# Nanobody replacements at a loop-rich site on a YubB ferredoxin-like protein

This site on the YubB ferredoxin-like domain-containing protein from Bacteroidales poses a problem of mixed chemistry. Aromatic rings lie among acidic and basic side chains, mostly on loops. A binder has to cover the nonpolar surfaces while offering partners to the polar groups that it removes from water.

Target sequence: MANYCDSTYKITGDASELDALIALMRKLEKEKENGTWVGHIVEALHGSSPKHLYMRGWWEELEREKDCIKFRLESAWEPLYETWDFICKKFNTLQAYFIGEEPGCEVFQKRANEEKGWFLDKFYVNACTPDGEYINEYFTDIDEAYRYIERISDTNIITAHQVEALNLTWNEENEDAYIYLHEFKEV

Starting binder, a 126-residue nanobody: QVQLQESGGGLVQPGGSLRLSCAASGFKLSDGMAYWVRQAPEKGLEWVSTINLGRGRPYYKDSVKGRFTVSRDNAKNTLYLQMNSLKPEDAAQYYCAKELVQTPPRDDDDFPFDYRGQGTQVTVSS

This is the structural model for those sequences.
């Protein structure tokens, strides 16, 4: 019974290498039982499943964009960026970028590409207001996140501890209400 | 031959502490995922904690966060579970487990581990 991490990945590099990687991934989708299991890629490129890499992850929504391969990854515990780095290492030019989260274990990790504008958000507000409104909002700047929280709560917010206090207040008003502010760690 | 052996269980009062040990032989506790799981008499296996041995990053079930700590002694090839502030709900047979080979999931695979010890009993008396 694992906690599942949800990530969005973009892999960039030379077009010929991107085409080779996605062709392999598409072949696996068609030809293998559990064809989107990341371990199949590792076996195909490196010959065996390395014991030290964690590979419990499955890709979805695989797309070839002009500059990248894009997909979602569902994985146990963590975003698996070390495993995707191992996959990319078989090629000369491929690099992986991602943003991934698993709130239950407080996993919030990313690898941004600032030049391409990928995964720039650093803060995530996850809430259910006392009125029952669900909120999932992302911000690049902490002050923007604080101003947003002030707007929805009518409470002055300048520190993370004040958000924790607001959470307790909301939970006292309505046991189903909560507010969390998370920060994505750059890896 | 690969073996895991748990020890350190016993009887403790509510609020007490125990440290469980998991000695590995036939392989090194150096990479991959290791687990602590438990089983109470009327329940199936329950996940308690996981550690990524390569990175040293632990994960905990919500009900044990702040009370339980996983650690490792490489020289002794041993994994530990420090359990503090024990509650009656924590009483169970505790197992450590190790995932050595990763394969695609099977239909009934709730826990992807190749090896599990015999377990050690934790009893919390009121």
């Amino acid at each position: 019974m694992a906690n599942y991490c949800d990530s969005t990945y973009k892999i960039t590099g030379d077009a010929s290498e991107l085409d080779a990687l996605i062709a392999l991934m598409r072949k696996l989708e068609k030809e293998k039982e559990n064809g989107t299991w990341v371990g199949h890629i590792v076996e195909a490129l490196h010959g065996s499943s390395p014991k030290h890499l964690y590979m419990r992850g499955w890709w979805e929504e695989l797309e070839r964009e002009k500059d990248c391969i894009k997909f979602r990854l569902e994985s146990a515990w963590e975003p698996l960026y070390e495993t995707w780095d191992f996959i990319c290492k078989k090629f000369n030019t491929l690099q992986a970028y991602f943003i991934g989260e698993e709130p239950g274990c407080e996993v919030f990790q990313k690898r941004a590409n600032e030049e391409k504008g990928w995964f720039l958000d650093k803060f995530y507000v996850n809430a259910c207001t006392p009125d029952g409104e669900y909120i999932n909002e992302y911000f690049t700047d902490i002050d923007e996140a604080y101003r947003y929280i002030e707007r929805i709560s009518d409470t002055n917010i300048i520190t993370a501890h004040q958000v924790e206090a607001l959470n307790l207040t909301w939970n006292e008003e309505n046991e189903d209400a909560y507010i969390y502010l998370h920060e994505f760690k750059e890896v | 031959q690969v073996q895991l052996q748990e020890s350190g269980g016993g009887l403790v009062q509510p609020g007490g502490s125990l440290r469980l040990s998991c000695a590995a032989s036939g392989f090194k506790l150096s990479d991959g995922m290791a687990y602590w799981v438990r089983q109470a008499p009327e329940k199936g296996l329950e996940w308690v904690s996981t550690i990524n041995l390569g990175r040293g990053r632990p994960y905990y079930k919500d009900s044990v966060k702040g009370r339980f700590t996983v650690s490792r002694d490489n020289a002794k090839n041993t994994l530990y579970l420090q359990m503090n502030s024990l509650k009656p709900e924590d009483a169970a047979q505790y197992y450590c487990a190790k995932e050595l080979v990763q394969t695609p999931p099977r239909d009934d695979d709730d826990f992807p581990f190749d090896y599990r010890g015999q377990g050690t009993q934790v009893t919390v008396s009121s």

All structures and binding outcomes here are computed, not measured. Numbering is sequential along each chain and follows no antibody scheme. Each design makes one replacement in the current lead, the best design so far, which is initially the starting nanobody.

## p.Met33Arg

Judged against the current lead, p.Met33Arg has a looser predicted hold on the target. The binder's Met33, in CDR1, rests against target Tyr54, a natural pairing of a flexible nonpolar chain with a ring. Arginine may be too long or too polar for this spot, but the variant has no reliable modelled placement to confirm that. Methionine stays.

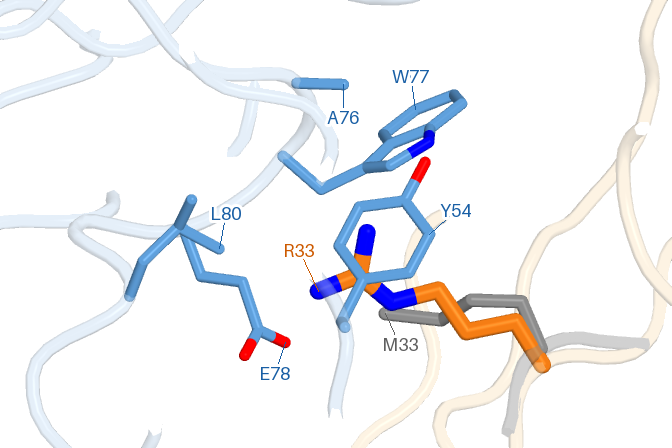
The p.Met33Arg variant is laid onto the earlier design's pose, with the old side chain gray, the new one orange and target Tyr54, Ala76, Trp77, Glu78 and Leu80 blue. Only one of the repeated predictions is pictured each time, with dashes for its possible hydrogen bonds; only those that persist from model to model count as bonds in the text.

## p.Glu99Leu

For p.Glu99Leu, the computed verdict is that binding is destabilized. The binder's Glu99, in CDR3, only grazes target Tyr54, and the leucine variant cannot be positioned with confidence. These contacts leave the loss unexplained, and the lead is unchanged.

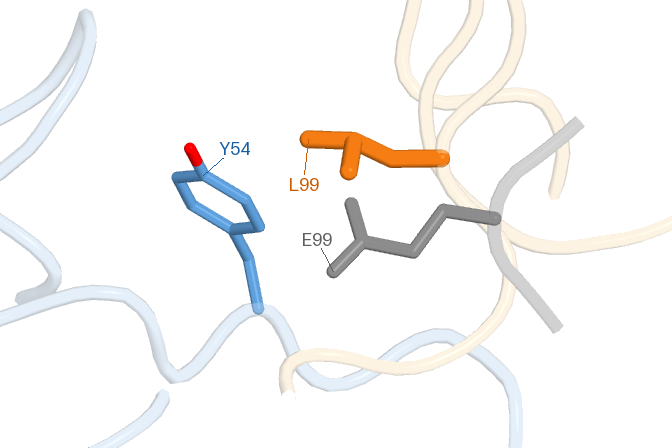
The binder's p.Glu99Leu replacement is shown with target Tyr54.

## p.Gly54Leu

On evaluation, p.Gly54Leu is predicted to help binding greatly. The binder's Gly54, in CDR2, has no consistent target contact, whereas leucine brushes target His52 and Glu82. Elsewhere, binder Pro104 settles against target Asn34. Leucine may add some cover or restrict a loop that glycine leaves flexible, though such light contacts hardly explain so large a gain. This design becomes the current lead.

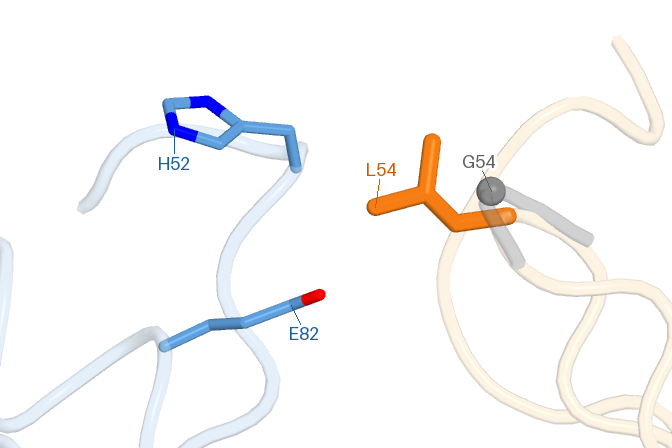
The p.Gly54Leu replacement appears with target His52 and Glu82.

## p.Asn52Arg

With p.Asn52Arg in place, the binder is expected to bind more loosely. Its CDR2 residue Asn52 lies against target Glu78 and hydrogen-bonds to it. Arginine instead forms salt bridges with target Glu78 and Glu82 and a hydrogen bond to the backbone of target His52.

Other contacts shift too: binder Tyr35 gains a hydrogen bond to target Trp77, binder Trp47 meets target Cys105, and binder Lys65 trades its bond to the target Gly104 backbone for a salt bridge with target Glu106. The new pairings look attractive, but may not repay the cost of fitting and desolvating a long, charged side chain. Asparagine stays.

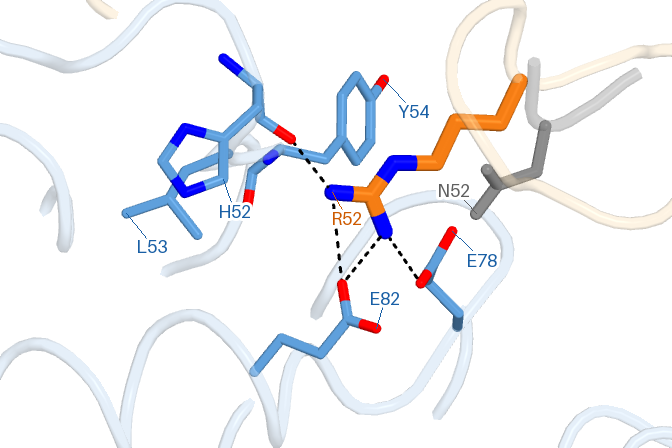
The p.Asn52Arg replacement is drawn with target His52, Leu53, Tyr54, Glu78 and Glu82.

## p.Tyr59Leu

Compared with the current lead, p.Tyr59Leu has a far looser modelled grip. The binder's Tyr59, in CDR2, lies against target Trp77, Glu78 and Cys105 and hydrogen-bonds to that glutamate. Leucine has neither the flat ring nor the hydroxyl, so it probably gives up both shape fit and a polar bond, although its placement is uncertain. The lead keeps tyrosine.

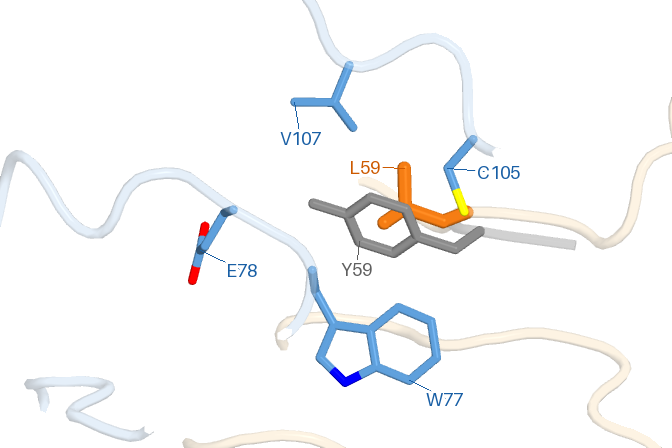
The p.Tyr59Leu replacement is shown with target Trp77, Glu78, Cys105 and Val107.

## p.Pro105Ser

The predicted verdict on p.Pro105Ser is that it stabilizes binding. The binder's Pro105, in CDR3, sits against target Trp58, while serine makes only light contact with target Asn34, Arg56 and Trp58. Neighbouring binder Pro104 exchanges its packing against target Asn34 for a backbone hydrogen bond to it. Removing the proline ring may let the loop settle more comfortably. Ser105 joins Leu54 in the current lead.

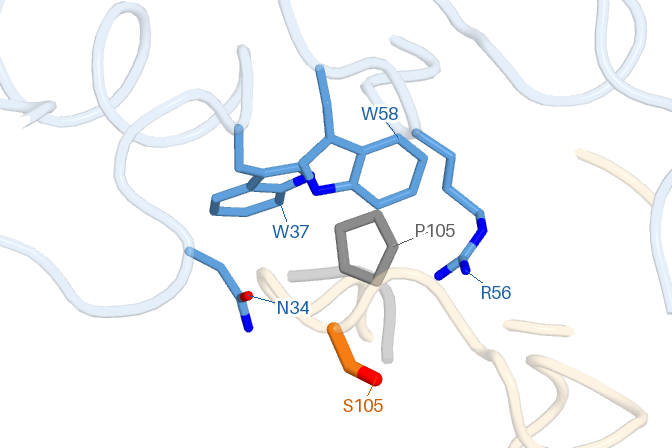
The p.Pro105Ser replacement appears with target Asn34, Trp37, Arg56 and Trp58.

## p.Asn52Thr

Evaluation of p.Asn52Thr predicts that it hurts binding severely. The binder's Asn52 hydrogen-bonds to target Glu78, which threonine scarcely reaches. Binder Tyr59 also loses its bond to that glutamate, while binder Asp31 and Tyr35 lose contact with target His52 and Trp77, respectively.

New hydrogen bonds from binder Gly32 to the target Lys51 backbone and from binder Tyr59 to the target Trp77 backbone do not compensate. Since both the longer arginine and the shorter, branched threonine fare worse, the reach and geometry of the amide seem to matter. Asparagine is retained.

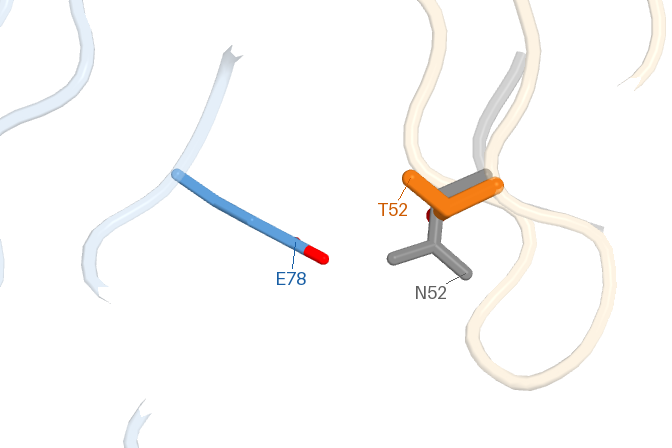
The p.Asn52Thr replacement is drawn with target Glu78.

## p.Glu99Asp

Once p.Glu99Asp is introduced, predicted binding is looser. In the current lead, binder Glu99 forms a salt bridge with target Arg56. Aspartate keeps the charge but is one methylene shorter, and it merely skims target Tyr54. Together with the leucine result, this suggests that the position benefits from both charge and reach. Glutamate stays.

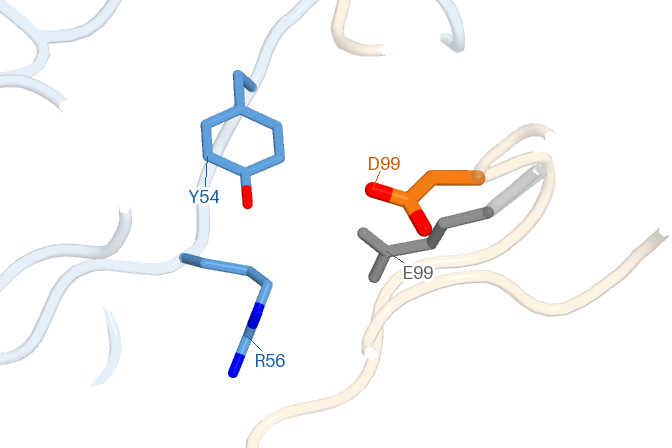
The p.Glu99Asp replacement is shown with target Tyr54 and Arg56.

## p.Tyr35Trp

Set against the current lead, p.Tyr35Trp has a weaker computed hold. Tyrosine and tryptophan at this CDR1 position both lean on target Trp77, so the contacts do not explain the difference. The larger ring finds no additional partner and may simply fit less well. It is not carried forward.

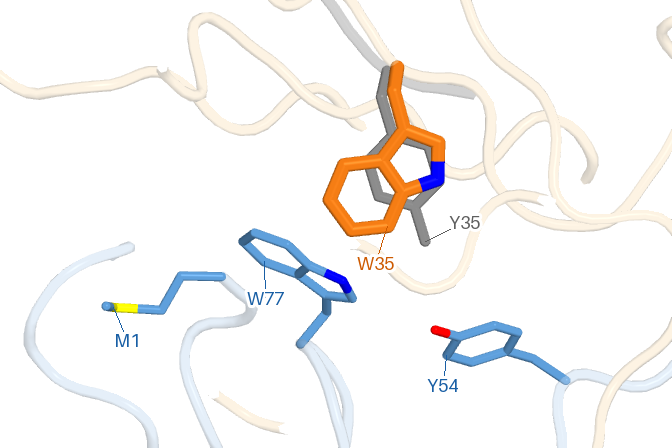
The p.Tyr35Trp replacement appears with target Met1, Tyr54 and Trp77.

## p.Gln102Trp

The p.Gln102Trp design is computed to be destabilizing for binding. The binder's Gln102, in CDR3, hydrogen-bonds to the backbone of target Leu53 and Met55 and lies along target Tyr54 and Met55. Tryptophan extends the packing to target Trp37 and Arg56 and keeps the Leu53 bond, but loses the bond to Met55.

Meanwhile, binder Glu99 gains a hydrogen bond to target Tyr54, and binder Pro104 loses its backbone bond to target Asn34. Wider coverage appears to be a poor trade for an amide that can both donate and accept hydrogen bonds. The lead keeps glutamine.

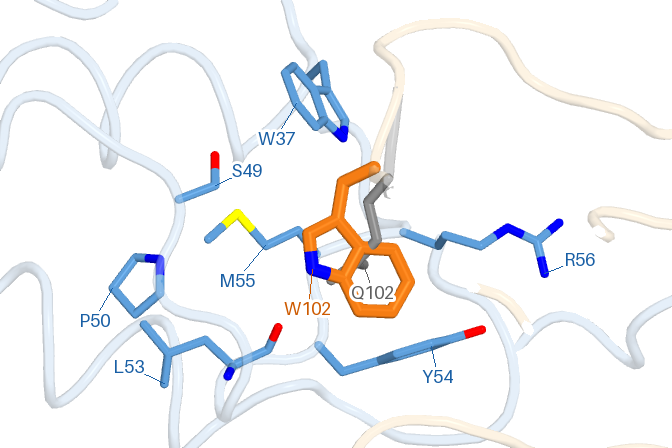
The p.Gln102Trp replacement is drawn with target residues including Trp37, Leu53, Tyr54, Met55 and Arg56.

## p.Thr50Tyr

When evaluated, p.Thr50Tyr does great harm to predicted binding. Both residues at this CDR2 position touch target Trp77, but their neighbours behave differently. With tyrosine present, binder Met33 and Tyr59 lose their packing against that tryptophan, and Tyr59 loses its hydrogen bond to target Glu78, although binder Trp47 gains contact with target Cys105. The bulky ring probably crowds out side chains that threonine leaves room for. Threonine stays.

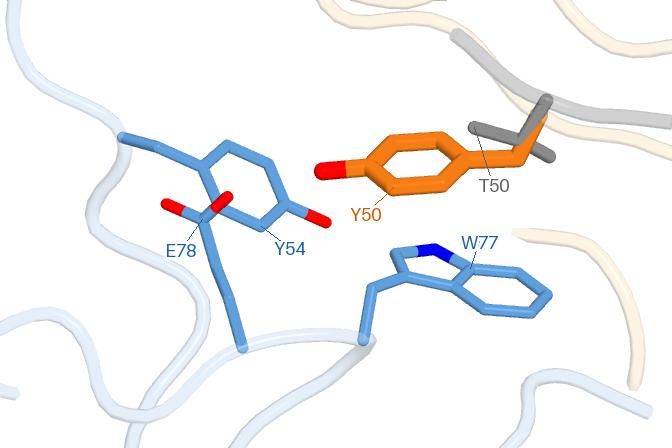
The p.Thr50Tyr replacement is shown with target Tyr54, Trp77 and Glu78.

## p.Pro112Asp

Carrying p.Pro112Asp, the binder is predicted to bind less tightly. Its CDR3 residue Pro112 rests against target Arg56. Aspartate could in principle pair with that arginine, yet it makes no lasting target contact. Lost packing and a less constrained loop may outweigh the contact that binder Pro104 gains with target Asn34. Proline is retained.

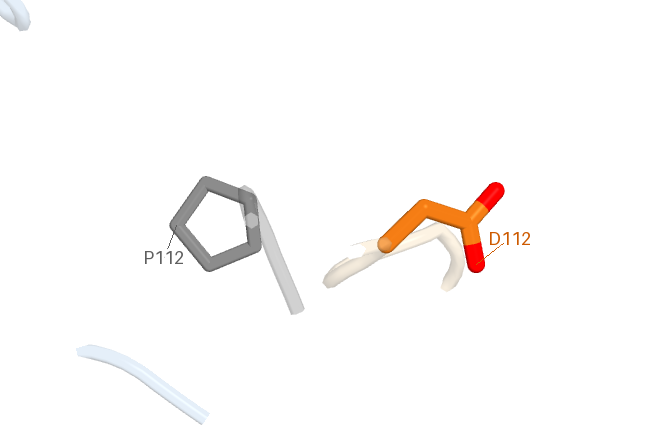
The p.Pro112Asp replacement is shown with the old binder laid onto the new pose and no target residue close enough to draw.

## p.Asp107Trp

Judged against the current lead, the modelled hold of p.Asp107Trp is about the same. The binder's Asp107, in CDR3, hydrogen-bonds to target Tyr4 and forms a salt bridge with target Arg56. Tryptophan instead spreads across target Ala2, Tyr4, Trp58, Glu74 and Ser75. The new packing seems roughly to offset the lost polar bonds, and the lead keeps aspartate.

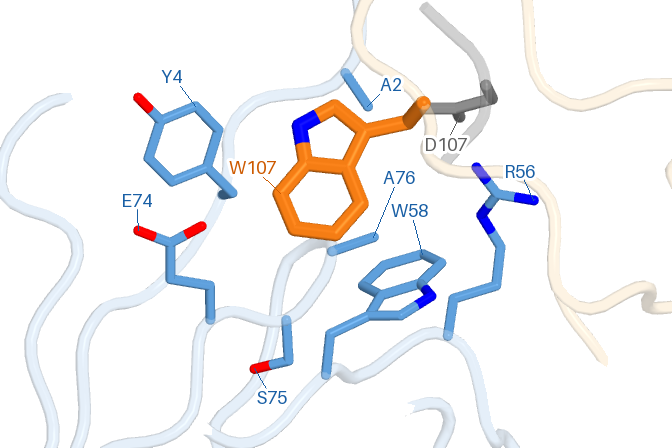
The p.Asp107Trp replacement appears with target residues including Ala2, Tyr4, Arg56, Trp58, Glu74 and Ser75.

## p.Pro58Thr

For p.Pro58Thr, the modelled effect on binding is stabilizing. Neither residue at this CDR2 position keeps a contact with the target. However, adjacent binder Arg57 gains salt bridges with target Glu78 and Glu82, while binder Asp31 loses its contact with target His52. The benefit is probably indirect, with a freer backbone letting the arginine face the acidic patch. This design becomes the current lead.

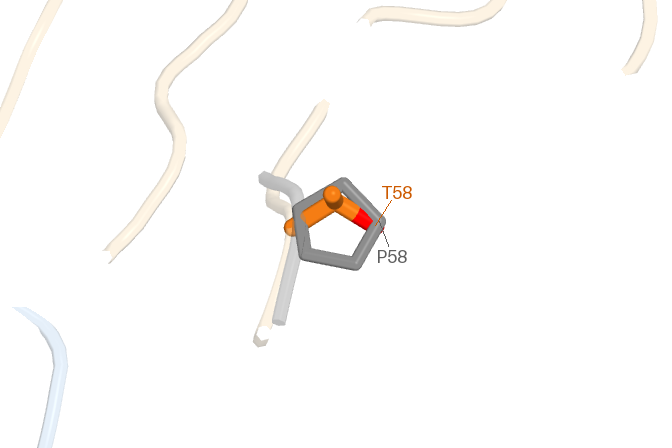
The p.Pro58Thr replacement is shown with no target residue near enough to draw.

## p.Gln102Asn

On evaluation, p.Gln102Asn is predicted to hurt binding. Like glutamine, asparagine bonds to the backbone of target Leu53 and touches target Met55, but it loses the Met55 backbone bond and the packing against target Tyr54. New hydrogen bonds from binder Arg57 to target Tyr81, and between the backbones of binder Asp110 and target Met1, do not make up the difference. Tryptophan here also loses the Met55 bond, which suggests that the position needs an amide at glutamine's length. Glutamine stays.

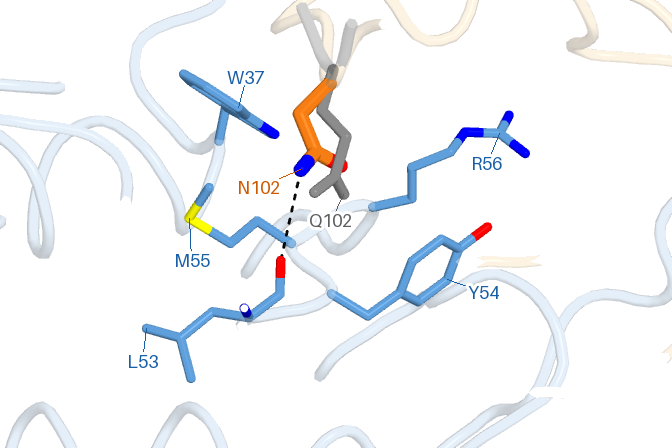
The p.Gln102Asn replacement is drawn with target Trp37, Leu53, Tyr54, Met55 and Arg56.

## p.Gly54Leu/p.Pro58Thr/p.Pro105Ser

The best design of the series carries p.Gly54Leu/p.Pro58Thr/p.Pro105Ser. Its predicted binding is far better than that of the starting nanobody, and its interface is modelled with confidence.

Final sequence: QVQLQESGGGLVQPGGSLRLSCAASGFKLSDGMAYWVRQAPEKGLEWVSTINLLRGRTYYKDSVKGRFTVSRDNAKNTLYLQMNSLKPEDAAQYYCAKELVQTPSRDDDDFPFDYRGQGTQVTVSS

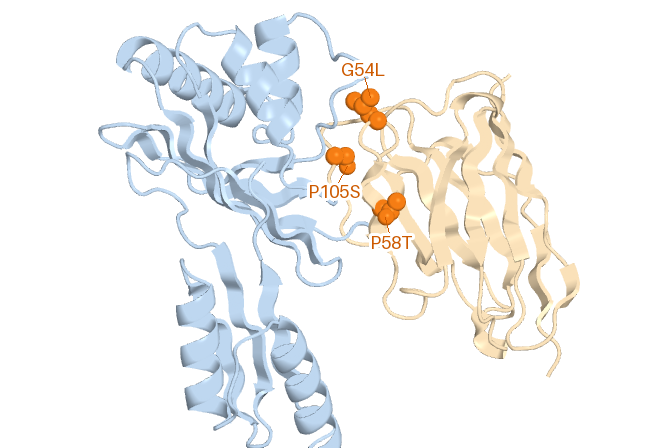
The whole final complex shows the target in pale blue and the binder in pale orange, with side chains that differ from the start as orange spheres.

## What this target wants from a binder

The predictions favor a close fit around target Trp77 and Glu78. Binder Met33, Tyr35, Trp47, Thr50 and Tyr59 surround the tryptophan, an arrangement that appears to need a flexible nonpolar chain at 33, a small residue at 50 and tyrosines at 35 and 59. Binder Asn52 and Tyr59 supply hydrogen bonds to the glutamate. Nearby, binder Arg57 pairs with target Glu78 and Glu82, binder Arg55 also pairs with Glu82, and the nonpolar binder Leu54 covers target His52.

In CDR3, the predictions favor Gln102 for bonding to the backbone of target Leu53 and Met55, and Glu99 and Pro112 near target Arg56. Binder Pro104 rests against target Trp37 and His40, binder Arg106 pairs with target Glu74, and binder Phe111 meets target Met1. Binder position 107 accepts either aspartate or tryptophan. The binder's prolines need individual judgment, since threonine is preferred at 58 and serine at 105, while proline outranks aspartate at 112.

The predictions argue against adding bulk around target Trp77, shortening the polar side chains at binder positions 52, 99 and 102, or introducing a charge merely because the opposite charge lies nearby.